The surface we are looking at was made of a helical stretch and the strands beside it, with leucines and alanines lying close to a group of arginines. It belonged to a DUF72 domain-containing protein from Ottowia beijingensis, and its partner was a 63-residue minibinder.

Here is the target sequence: MPAHFRFVVKAPALVCDAQVRAEDGRGRAPNPAFLSTELAIRQFVQPALEGLGDKIGALVFQISPLPRHMLARLPELIDRIGALLSALPRLQPAAPGGVIALEVRDAAFLAPEHAPHLARTLRAARRQRQPCHLGVSSFSVQ

And here is the starting binder: VWREHRNRRRRLVYDNGEVVEVEVLAEDDEVYVVRFPDGSKELVFAREDDGELRALAVAPRRR

In silico complex, binder last:
Amino acid sequence: MPAHFRFVVKAPALVCDAQVRAEDGRGRAPNPAFLSTELAIRQFVQPALEGLGDKIGALVFQISPLPRHMLARLPELIDRIGALLSALPRLQPAAPGGVIALEVRDAAFLAPEHAPHLARTLRAARRQRQPCHLGVSSFSVQ
Amino acid sequence: VWREHRNRRRRLVYDNGEVVEVEVLAEDDEVYVVRFPDGSKELVFAREDDGELRALAVAPRRR
């Protein structure tokens, strides 16, 4: 294994999926654990720090495509994402080259009506975590 | 102040030396919304340096 190889690890779907399979196995229901800070730390960030340490390249929160009723209240969701990211453990000293990344699957996050709010929120989370790196990426099919 | 652009191309430079030409769609203090050649969009933190944008974090795998 090359000495400079680093891992990109995605957060569990339990934290990042807005919906889960309904109890009857048909259709979808709200995910009560969506964006849970406790689960993100206990089941993702802390284990990655302990298990991978300096091999961490990125810890990625890939938010699932959102149902329409959540997209209608995107400012509230952006605030919840910011609170989650601000509460994560520092990556240094255990993962000095590592970053926390946010991926979104809805173009609405980057539309003019929401992108400034997202930018301010992520900038604030980045400042609270100094000297931590925080990246953001979005994927949309044109 | 949030600024929006049309037809603005910049070189985005990562810590690993990778350089990607992107279209800058919007920007504010050290924040850029960019479109990559494959059409995907990202919000990136970057610092302007000598006409280029230096990414402030290592990018995930290319899409």

Every structure and outcome you will hear about was predicted by computer, and none was checked by experiment.

At the start, the binder's fifth strand ran along the target, presenting Leu43 and Phe45, while Trp2 reached in from a loop. Each round edited the best design so far, which I will call the baseline. The edits were always to the binder.

We begin with E42A and V58L, a pair classified as neutral for predicted affinity. On the fifth strand, Ala42 touched the target's Ser137 just as the glutamate had. Loop position 58 merely went from grazing the target's Val99 to grazing its Gly135. Neither side chain seemed to contribute much, and the baseline stayed.

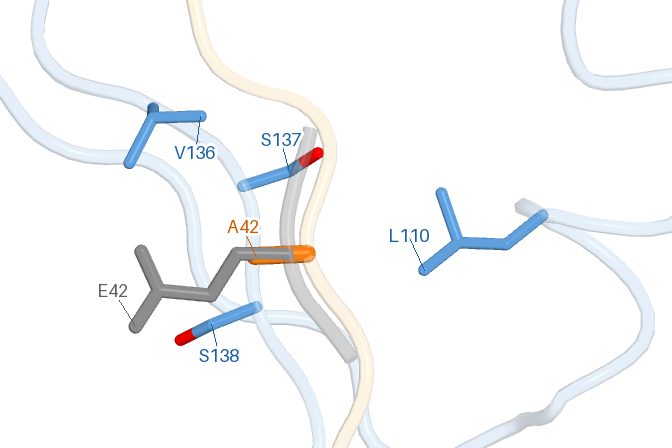
E42A near the target's Ser137, with the old side chain in gray, the new one in orange and target residues in blue. These views use one predicted model apiece and draw its polar contacts as dashes; a bond that most other predictions lack is treated as absent in the text.

Round two combined L43V and R63Q, and predicted engagement of the target fell sharply. Leu43 had nestled among the target's Leu110, Leu118, Ala119 and Val136, while the binder's terminal Arg63 had formed a salt bridge with Glu103 and touched Phe139. The variant could not be placed reliably. A shorter side chain and a lost charge could each have been responsible.

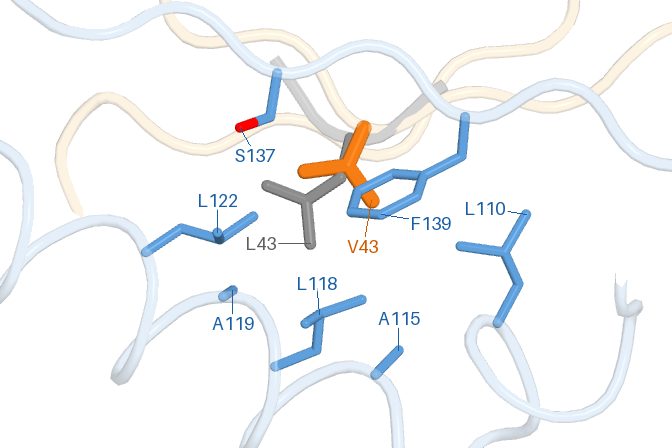
L43V among the target's Leu110, Leu118 and Ala119.

In the E42Y and A57M variant, predicted recognition was poorer than in the baseline. Tyr42 still touched the target's Ser137, but loop residue 57 left His133 and only brushed Leu134 and Gly135. The binder also moved, perhaps to make room for one or both of the larger side chains.

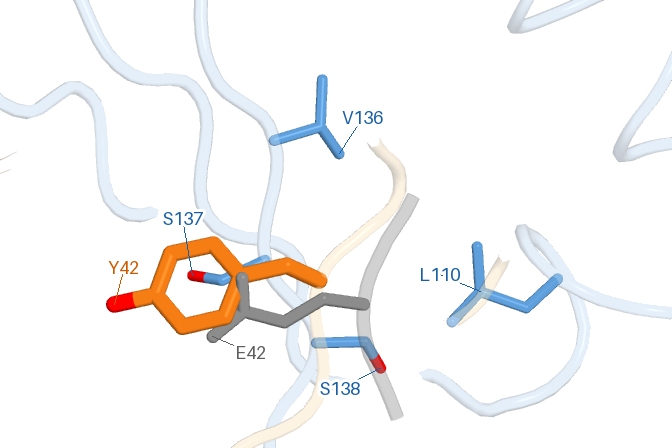
E42Y beside the target's Val136, Ser137 and Ser138.

Round four tried W2M, which came out as strongly affinity-reducing in the prediction. Trp2 had lain against the target's Ala115, Pro116 and Ala119, and with methionine no dependable binding arrangement emerged. Such small residues offer a shallow surface, which a broad, rigid ring probably covered better than a flexible chain.

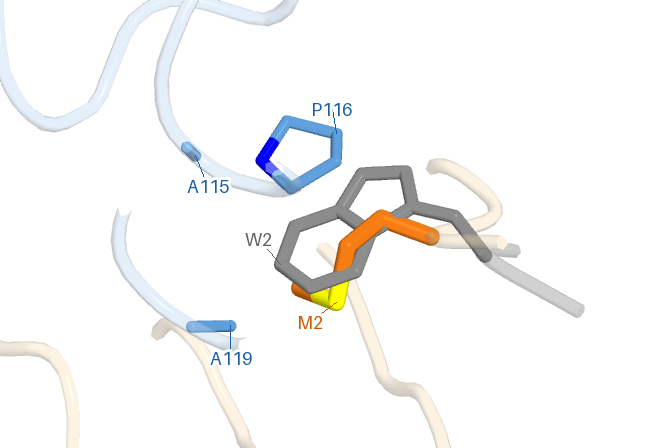
W2M, laid onto the earlier design's pose, with the target's Ala115, Pro116 and Ala119.

With L56I, modelled engagement was comparable to the baseline. The loop leucine had rested against the target's Arg126, whereas isoleucine only skimmed Arg126 and His133. Elsewhere, the binder's Asp28 gained a backbone hydrogen bond to Arg123. The changes may have offset each other, and the edit was not kept.

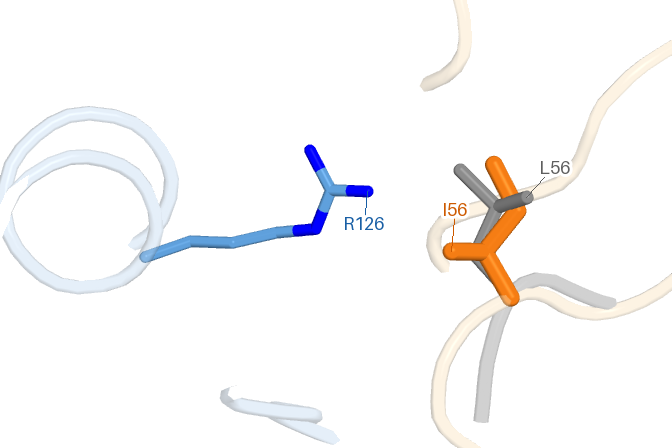
L56I next to the target's Arg126.

For E4M with S40T, computed recognition was weaker. On the first strand, Met4 kept the glutamate's contact with the target's Pro112. On the fifth, Thr40 lost the serine's contact with Phe139, and the binder's Trp2 also came away from Ala119. Those losses could explain the decline, although we cannot assign it to either edit.

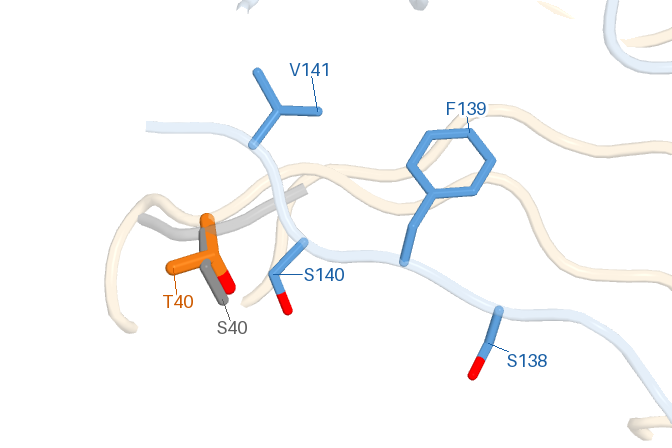
S40T alongside the target's Ser138, Phe139 and Ser140.

Round seven brought F45W, and its predicted effect on affinity was neutral. Both rings lay against the target's Leu122, Arg123 and Arg126, so this site apparently had room for a larger aromatic. The binder's Asp28 and Asp29 gained polar contacts with Arg123, and its Pro60 reached the target's Val8. These additions brought no clear benefit, and phenylalanine stayed.

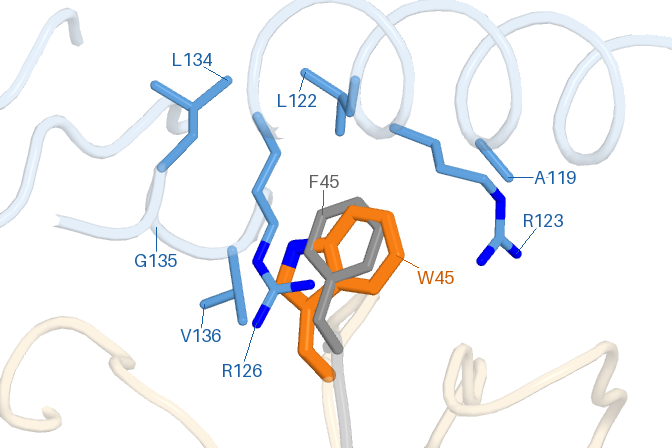
F45W against the target's Leu122, Arg123 and Arg126.

Round eight paired V33L with E42A, and predicted engagement improved over the baseline. On the fourth strand, Val33 had hardly reached the target's Ala115, but the longer leucine settled against Leu110. Ala42 made only glancing contacts. The binder's Asp28 gained a salt bridge and a backbone hydrogen bond with Arg123, and Asp29 paired with Arg127. In exchange, the binder lost Lys41's backbone bond to Ser138 and Leu43's contact with Val136.

Remember that E42A was part of a neutral pair earlier. That makes the new hydrophobic contact at 33 a plausible explanation, but V33L was never tried alone. Both edits entered the baseline.

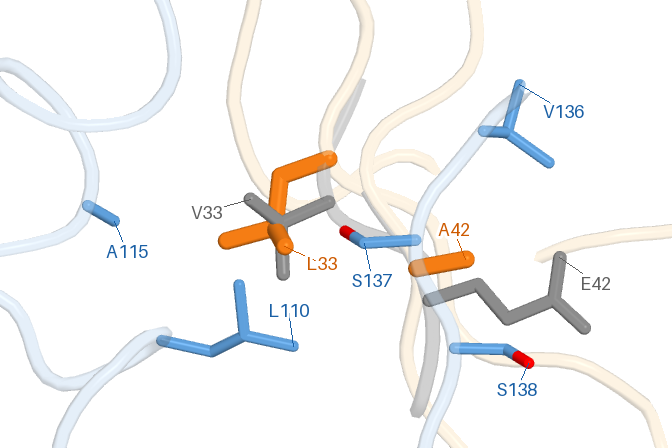
V33L and E42A with the target's Leu110, Ala115 and Ser137.

In the F45D variant, predicted recognition was far poorer than in this new baseline. Phe45 had covered the target's Leu122, Arg123, Arg126 and Leu134. Aspartate formed a salt bridge with Arg126 and a hydrogen bond to the backbone of Val136, but the binder shifted, losing backbone bonds from its Asp28 to Arg123 and its Lys41 to Phe139. Since tryptophan was tolerated, the site probably needed a broad nonpolar face more than an opposite charge.

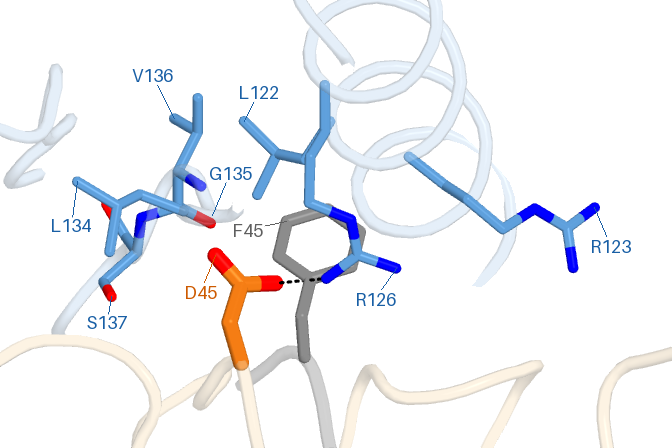
F45D near the target's Leu122, Arg126 and Val136.

Round ten, D28N with L43V, was classed as strongly reducing predicted affinity. On the third strand, residue 28 gave up both of its bonds to the target's Arg123 and touched Pro116 instead. Val43 lost the leucine's grip on Leu118 and Ala119 and only grazed Leu110. The binder repositioned, with its Trp2 leaving Ala115 and Ala119. Either edit could have started that slide.

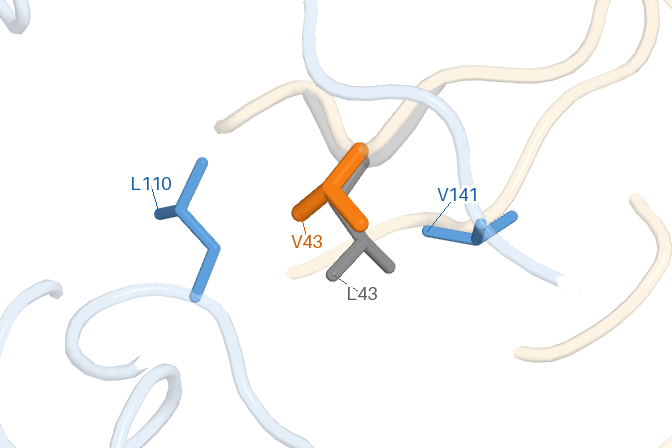
L43V with the target's Leu110 and Val141, the old binder laid onto the new pose.

The effect of R47E on modelled engagement was an improvement. Arg47, on the fifth strand, had sat close to the target's Arg126, positive charge against positive charge. Glutamate made no lasting contact itself, but the binder's Glu30 now leaned on Arg123 and formed a salt bridge with Arg127. The likely lesson is that relieving repulsion can help even when the new side chain has no partner. This edit joined the baseline.

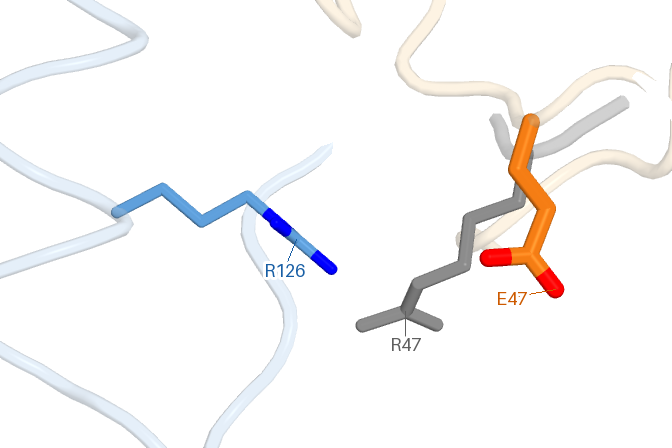
R47E in the vicinity of the target's Arg126.

With L43E and R63F together, predicted recognition was much worse, and the complex had no trustworthy arrangement. By now the binder's Arg63 had no stable contact to lose, whereas Leu43 still sat among the target's Leu110, Leu118 and Ala119. Putting a charge into that greasy patch is the likelier cause, though the edits were not separated.

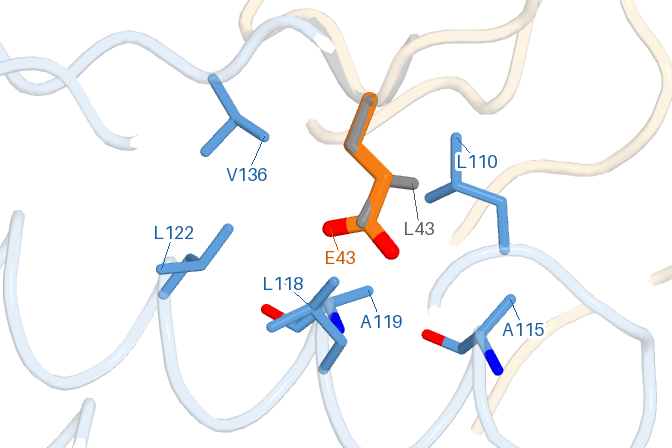
L43E, laid onto the earlier design's pose, with the target's Leu110, Leu118 and Ala119.

Round thirteen combined D28F and R61K, computed to be strongly affinity-reducing. Loop position 61 had no persistent contact with either side chain. Phe28 lay against the target's Ala119, Arg120 and Arg123, but aspartate's bonds to Arg123 were gone, as were the salt bridges from the binder's Asp29 and Glu30 to Arg127. The added packing apparently could not replace that charged network.

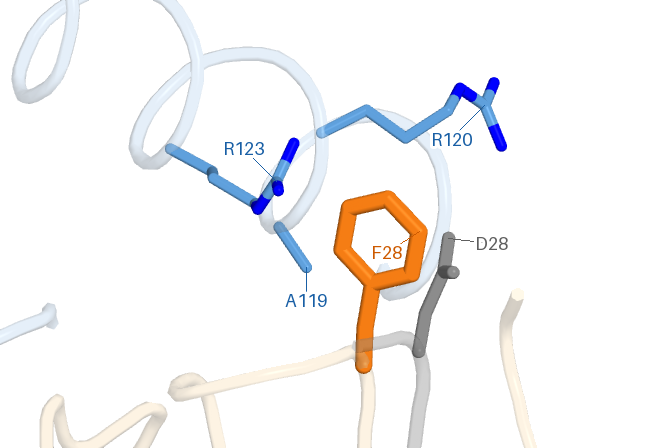
D28F beside the target's Ala119, Arg120 and Arg123.

Under L43W, predicted engagement dropped far below the baseline. Leucine's contacts with the target's Leu110, Leu118 and Ala119 gave way to a complex that could not be modelled with confidence. Being hydrophobic was not enough here, presumably because the bulky ring did not fit.

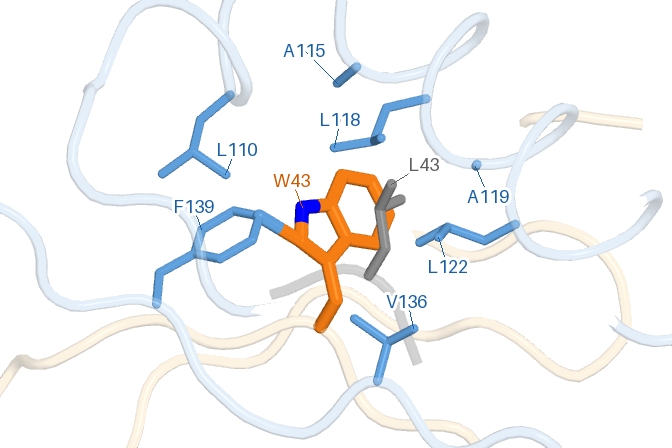
L43W amid the target's Leu110, Leu118, Ala119 and Leu122.

In the E30M variant, computed recognition was poorer. The loop glutamate had touched the target's Arg123 and paired with Arg127, while methionine just brushed Arg126. The binder's Asp29 picked up a contact with Arg123, but that seemingly did not make up for the missing negative charge.

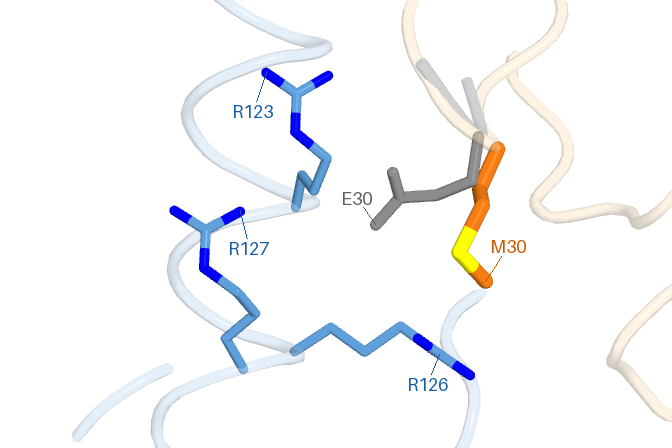
E30M near the target's Arg123, Arg126 and Arg127.

Round sixteen tried L43H, and the predicted classification was strongly affinity-reducing. Where leucine had fitted against the target's Leu110, Leu118 and Ala119, histidine yielded no convincing placement of the binder. Its flat, polar ring probably matched neither the shape nor the chemistry of that patch.

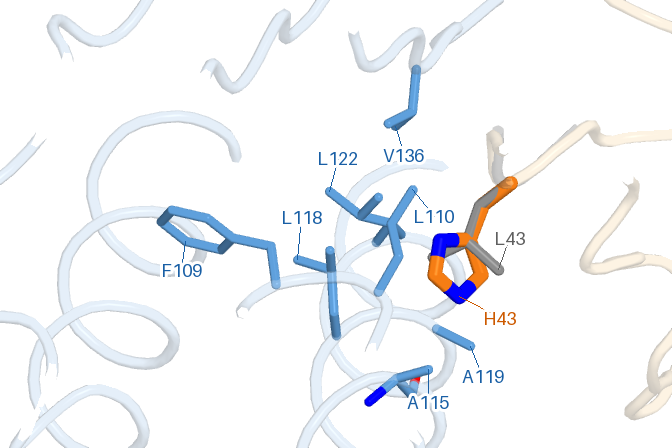
L43H, laid onto the earlier design's pose, with the target's Leu110, Leu118 and Ala119.

So the best design overall was the one from round eleven, carrying V33L, E42A and R47E. It was predicted to be far better than the start, with a confidently modelled interface.

Here is its sequence: VWREHRNRRRRLVYDNGEVVEVEVLAEDDEVYLVRFPDGSKALVFAEEDDGELRALAVAPRRR

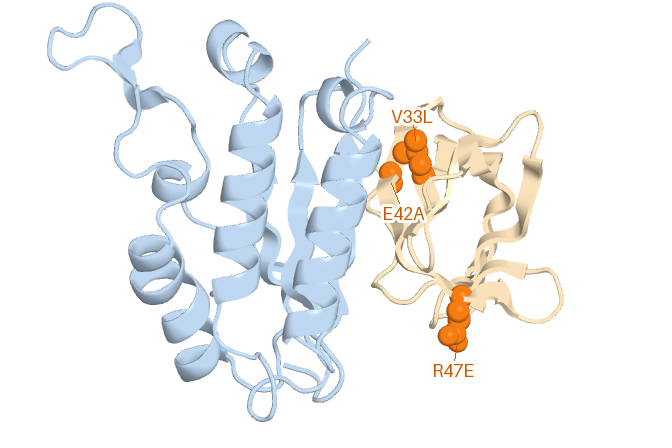
The whole final complex, with the target in pale blue, the binder in pale orange and the side chains that differ from the start as orange spheres.

What, then, did this target want? The predictions favored a closely fitted hydrophobic core, with the binder's Leu43 against the target's Leu110, Leu118 and Ala119. Every variant that replaced this leucine, whether with something smaller, larger, polar or charged, fared far worse. They also favored tryptophan at binder position 2, over Ala115, Pro116 and Ala119, and an aromatic ring at 45, over Leu122, Arg123 and Arg126. The binder's Leu33, Val31 and Leu56 completed the packing, against Leu110, Ala119 and Arg126 respectively.

Beside that core, the predictions favored acidic residues at binder positions 28 to 30, facing the target's Arg123 and Arg127, and glutamate over arginine at 47, near Arg126. They argued against putting charge into the core, trading those acids for hydrophobic side chains, or bringing a positive charge up to the target's arginines.